Designing a minibinder against 5-hydroxyisourate hydrolase

A tyrosine on a loop near the end of the chain offered a broad aromatic surface at this site on Acinetobacter 5-hydroxyisourate hydrolase. The site also included a loop of alanines and leucine, and strands bearing leucines, serines, histidines and an arginine. All structures and binding effects described here were computed, and none was measured.

The target sequence: MAGISTHILNAALGQPAPQVLVKLYQEINQQYVLQDEQLTDADGRIPAFRIEAFIQANYQLIFEVGDYFQTLNTASFYPSVYIGFKVTDTQQHYHVPLLISPFSYSTYRGS

The starting design, a helical minibinder of 80 residues: HFFEKVGELLAEIFKKAKKHSPEDVAFYAVLVAGMAQVNSKPILKKYEKSGGKMSREELKQELEQNFINSLKVMILILKD

On the binder's second helix, F27, Y28 and L31 lay against that tyrosine, target Y108, while M35 met target L99 and N39 reached target A11 and S101. The third helix ran along the target from L9 to P16, and the binder's terminal D80 met target H7, R45 and H95. Each variant was made from, and compared with, the best design so far, called the baseline. All mutations were in the binder.

With L76S, predicted binding was weaker. The leucine, on the third helix, had rested against target L9, Q15 and P16, whereas serine reached only L9. A small polar side chain probably covered too little of this largely nonpolar patch.

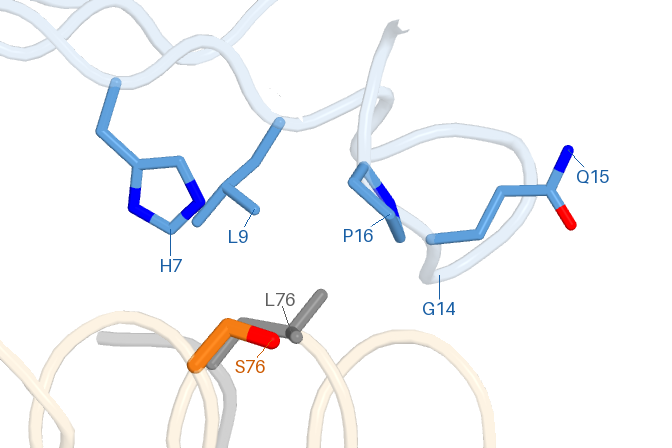
L76S beside target L9, Q15 and P16, with the old side chain in gray, the new one in orange and target residues in blue. Here and below, any dashes link polar atoms that lie close in one sampled model; the text follows the consensus of the predictions, so the two can differ.

Y28W left predicted affinity about where it was. Tryptophan leaned on target Y108 as the tyrosine had, and the larger ring found no additional steady partner. The baseline kept Y28.

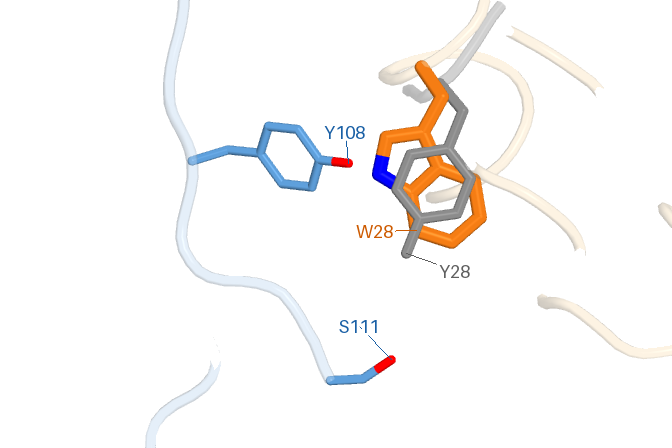
Y28W with target Y108 and S111.

The combination L76F+K79R+D80S ranked worse. Phenylalanine kept the leucine's partners, and arginine only grazed target D43 and R45. Serine gave up the aspartate's hydrogen bonds to target H7 and H95 and its salt bridge to R45. Removing an acid from this polar, basic patch was a plausible cause, although the mutations were not separated.

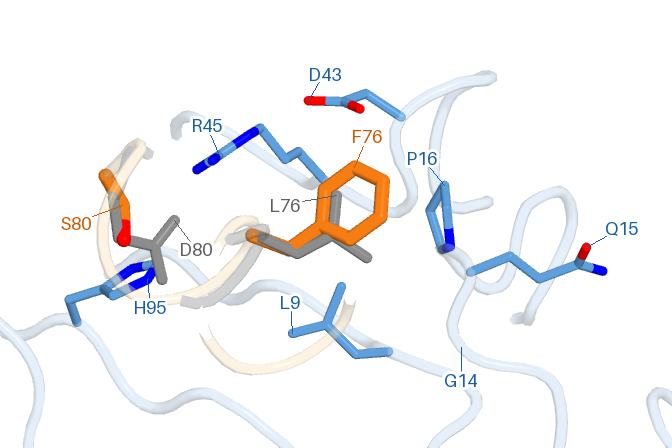
L76F+D80S with target L9, Q15, P16, R45 and H95.

For F27L, computed binding went up. The phenylalanine on the second helix had touched target Y108, while leucine made no lasting target contact. Elsewhere, binder M35, N39 and V73 gained contacts with target Y105, A12 and G14, respectively, and binder L31 lost target L99. The smaller side chain may have let the helices settle more favorably against the site. This variant became the baseline.

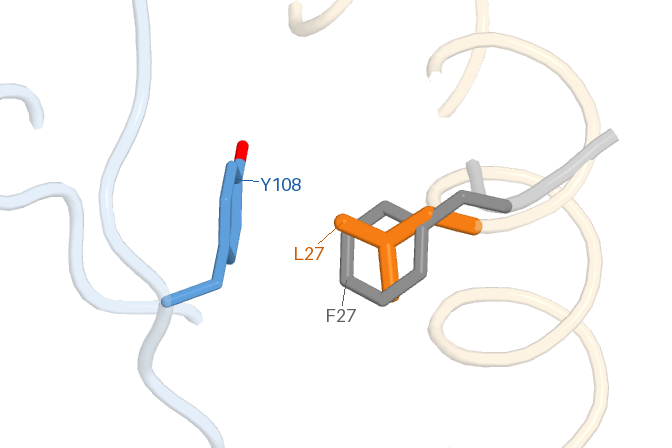
F27L beside target Y108.

A36Y had a neutral predicted effect and was not kept. Neither side chain at this second-helix position engaged the target steadily. Nearby, binder V38 gained contact with target S104, while binder M35 lost target Y105.

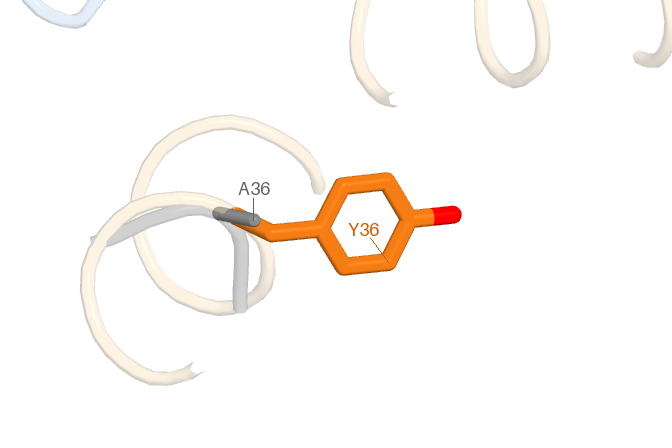
A36Y, with no target residue near enough to draw.

V73T ranked about level with the baseline, which kept its valine. That third-helix residue had touched target A11 and G14, and threonine retained A11. The two side chains have similar branched shapes, which may explain why the added hydroxyl was tolerated.

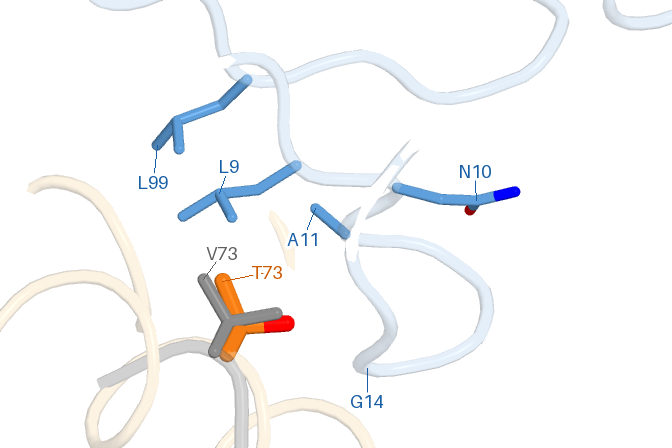
V73T with target L9, A11, G14 and L99.

With V38Y+N39V+N69H, predicted affinity decreased sharply. Binder V38 had only brushed target S104, but N39 had hydrogen-bonded to target S101 and the A11 backbone, and N69 to the target A12 backbone. The variant could not be placed reliably on the target, so its new contacts were unknown. Losing both amides was one possible explanation.

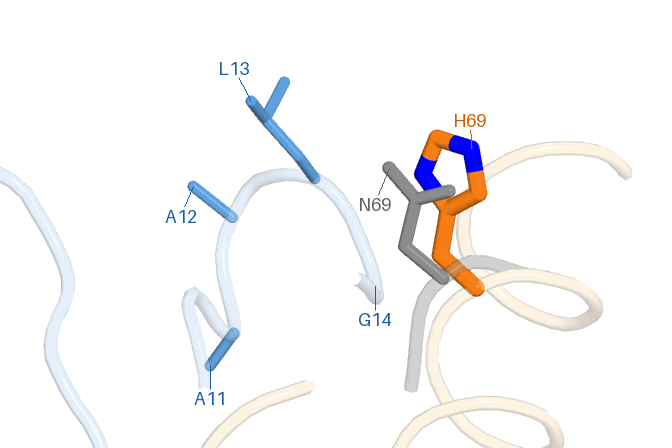
N69H beside target A11, A12, L13 and G14.

N39F on its own made predicted binding much weaker. The ring still lay against target A11 and S101 but could not form the asparagine's hydrogen bonds, and binder M35 lost target Y105. This spot appeared to need a polar partner, since covering backbone and hydroxyl groups without bonding to them is generally costly.

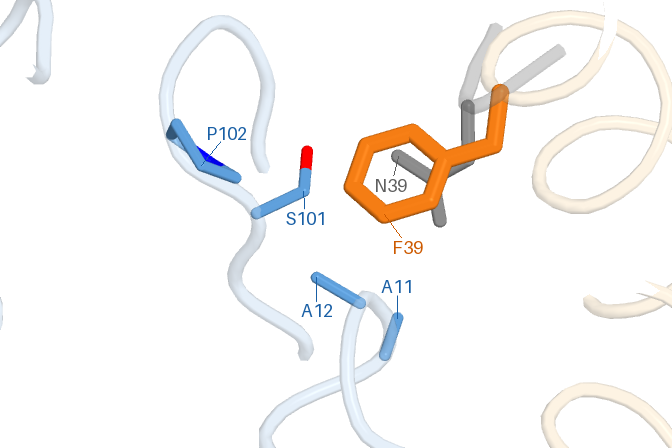
N39F with target A11, A12, S101 and P102.

A11P, in the binder's first helix, left computed binding essentially unchanged. Neither residue had a steady contact with the target. Proline usually disturbs a helix, so this outcome said little about whether the fold would tolerate it. The alanine stayed.

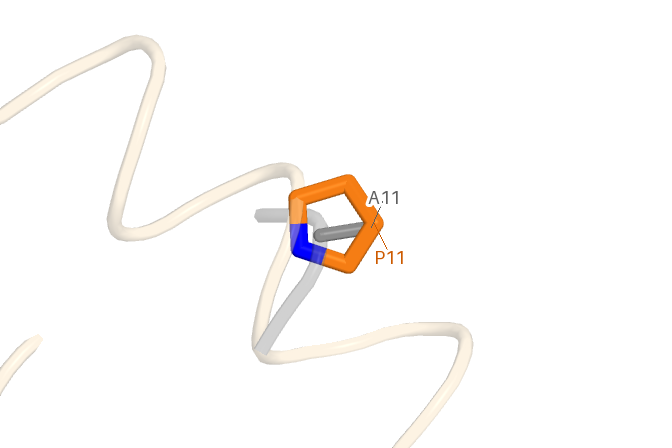
Binder mutation A11P, with no target residue within drawing range.

The predicted effect of V38Q+N69Y+K72D was negative. Glutamine settled against target S104, and aspartate touched target G14 as lysine had. Tyrosine covered target A12, L13 and G14 but lacked the asparagine's hydrogen bond to the A12 backbone. That loss was a reasonable suspect, though the other mutations, including the charge reversal, could have contributed.

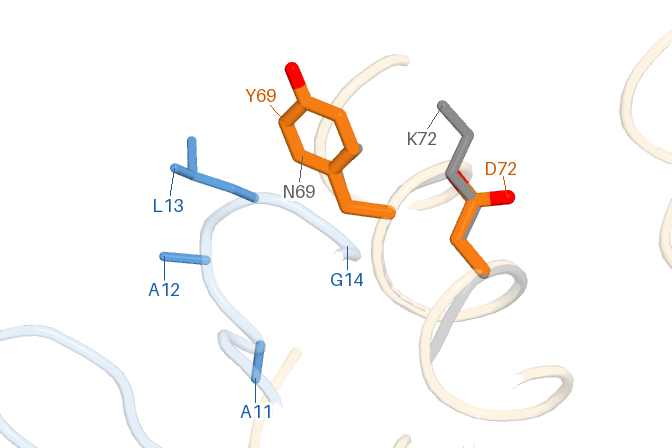
N69Y+K72D with target A11, A12, L13 and G14.

The single mutation N69I ranked far worse. Isoleucine stayed against target A12 and L13, but its side chain could not bond to the backbone. Binder M35, N39 and V73 also lost the contacts they had gained with F27L. The asparagine therefore seemed to help position the whole binder on the target loop.

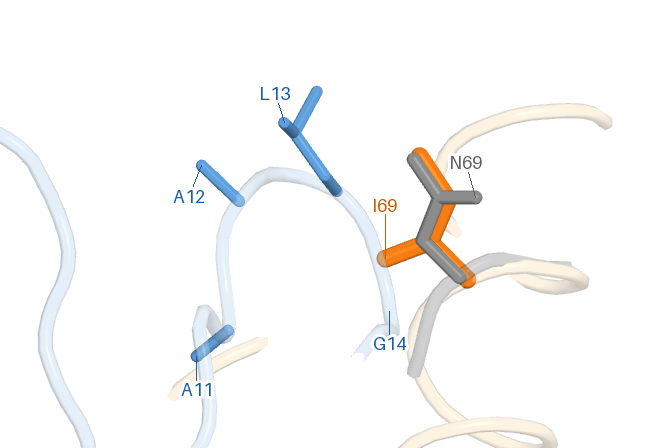
N69I beside target A11, A12, L13 and G14.

With M35E+A36Y+V73T, predicted affinity increased. Methionine had lain against target A11, L99 and Y105. Glutamate kept A11 and hydrogen-bonded to target S101, S104 and S106, whose hydroxyls are natural donors to a carboxylate. Binder Y36 had no steady partner, T73 touched target A11, and N39 lost its bond to the target backbone. Since A36Y and V73T had each been neutral, glutamate was the likeliest source of the gain, but it was never tested alone and may have depended on them. All three mutations entered the baseline.

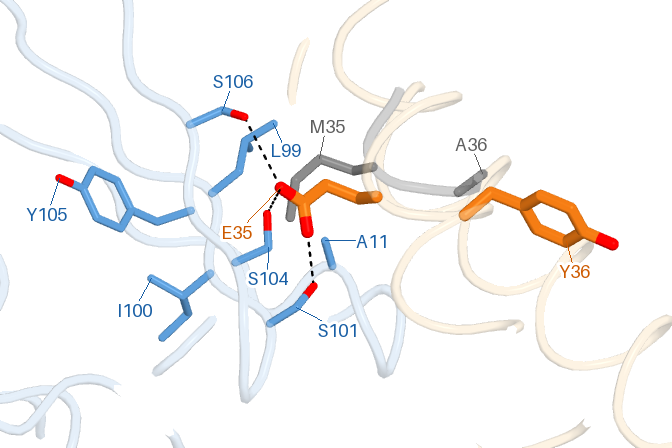
M35E+A36Y with target A11, L99, S101, S104, Y105 and S106.

For L31I+E35M+T73L, computed binding went down. Isoleucine preserved the contact with target Y108, and the new leucine reached target L9 as well as A11. Methionine kept only target A11, giving up the bonds to the serines, although binder N39 recovered its backbone bond. This fitted a preference for glutamate at position 35, with the caution that the other mutations might also have carried a cost.

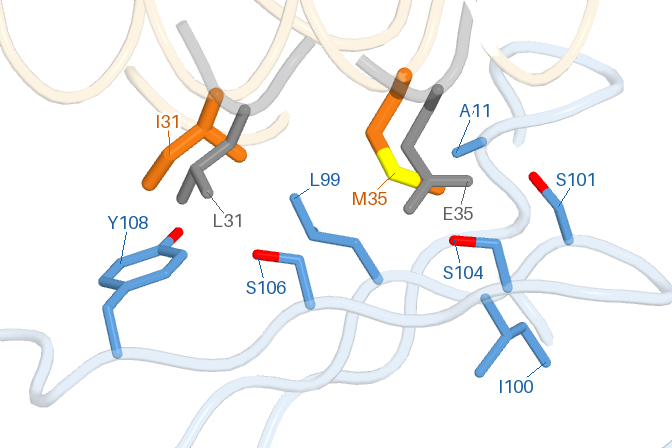
L31I+E35M with target A11, S101, S104, S106 and Y108.

K45D made no appreciable difference to predicted binding and was set aside. This second-helix position had no steady target contact with either charge, which probably explained its indifference.

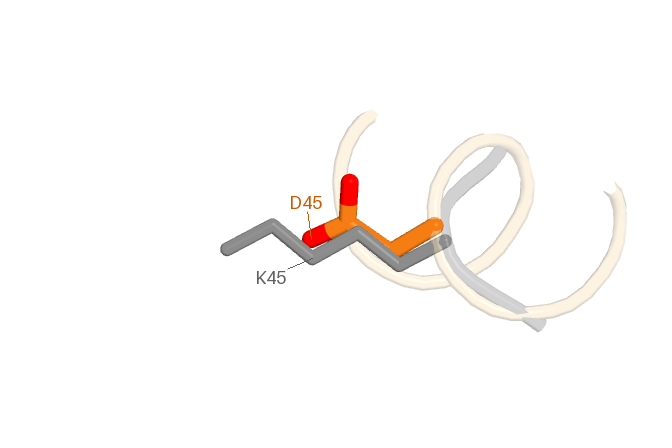
K45D, with no target residue close enough to show.

F3R+H20N+K46E ranked about the same as the baseline and was not adopted. None of these positions engaged the target before or after. Elsewhere, binder D80 lost its contact with target H7 and its salt bridge to R45, while binder L27 and I77 reached target Y108 and binder K79 bonded to target S111. Either these shifts offset one another, or those D80 interactions mattered only modestly.

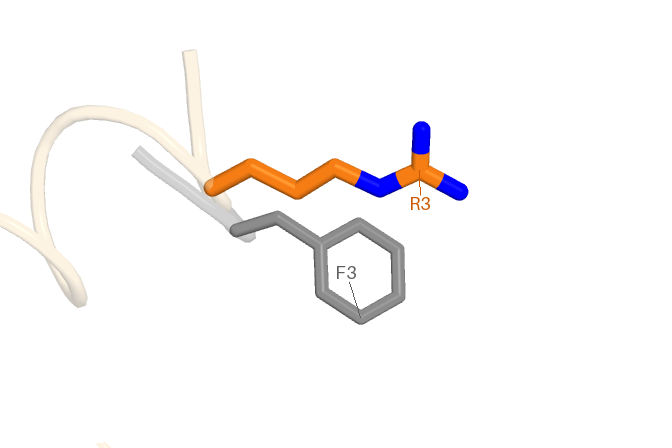
F3R, with no target residue near enough to appear.

Y28I+N69S+L76F had a strongly negative predicted effect. Isoleucine scarcely reached target Y108, where tyrosine had rested. Serine, however, bonded to the backbone of target A12 and L13, and phenylalanine added target G14 and P16 to the leucine's partners. The contacts did not readily explain so large a drop, and keeping a backbone bond at position 69 was not enough to prevent it.

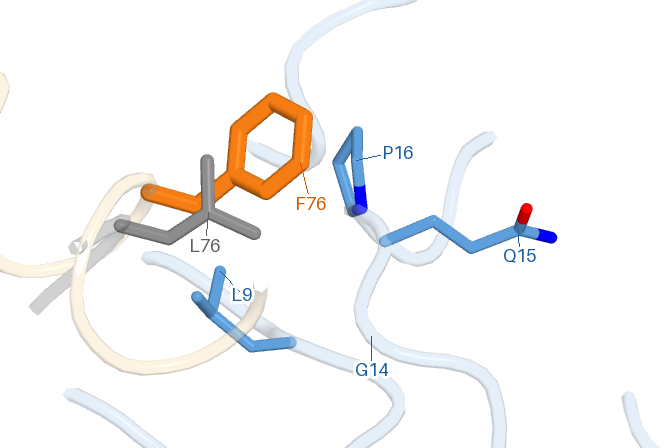
L76F with target L9, G14, Q15 and P16.

After I77V, predicted affinity held roughly steady. Isoleucine on the third helix had touched target L99, and valine touched target L9 instead, apparently an even exchange of hydrophobic contacts. The baseline kept I77.

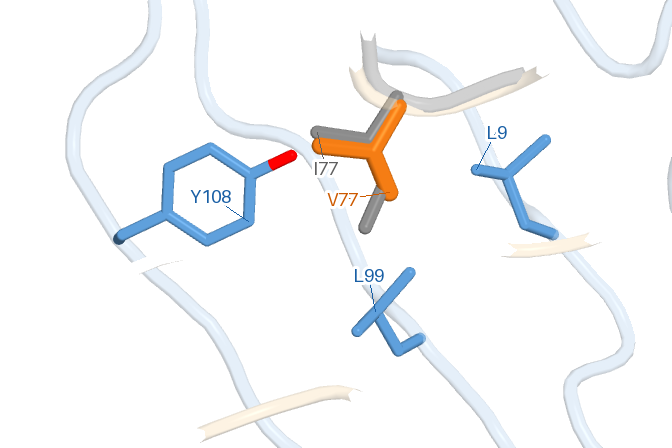
I77V with target L9, L99 and Y108.

The best design overall carried F27L+M35E+A36Y+V73T. It ranked far better than the starting design, and its interface was predicted with confidence.

The final sequence: HFFEKVGELLAEIFKKAKKHSPEDVALYAVLVAGEYQVNSKPILKKYEKSGGKMSREELKQELEQNFINSLKTMILILKD

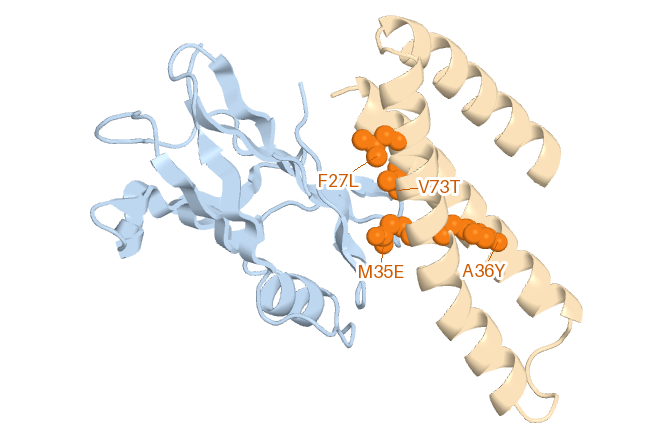
The whole final complex, with the target in pale blue, the binder in pale orange and the side chains that differ from the start as orange spheres.

Taken together, the predictions favored well-placed polar side chains facing the target's alanine loop and serine cluster. Asparagine was preferred at binder position 69, bonding to the target A12 backbone, and at position 39, bonding to target S101. A lone hydrophobic replacement at either position made predicted binding much weaker. Glutamate at binder position 35 appeared to suit target S101, S104 and S106, although that evidence came from combined mutations.

Around these, the predictions favored leucine at binder position 76, against target L9 and Q15. Serine there ranked worse, and phenylalanine appeared only in combinations that also ranked worse. Target Y108 was served by an aromatic residue at binder position 28 and leucine at 31, with leucine preferred over phenylalanine at 27. Position 73 accepted valine or threonine, and 77 accepted isoleucine or valine. An acid at 80, facing target H7, R45 and H95, had more tentative support. Mutations at positions already clear of the target brought no predicted gain by themselves, and the changes to avoid were above all those that traded the amides at 39 and 69 for hydrophobic bulk.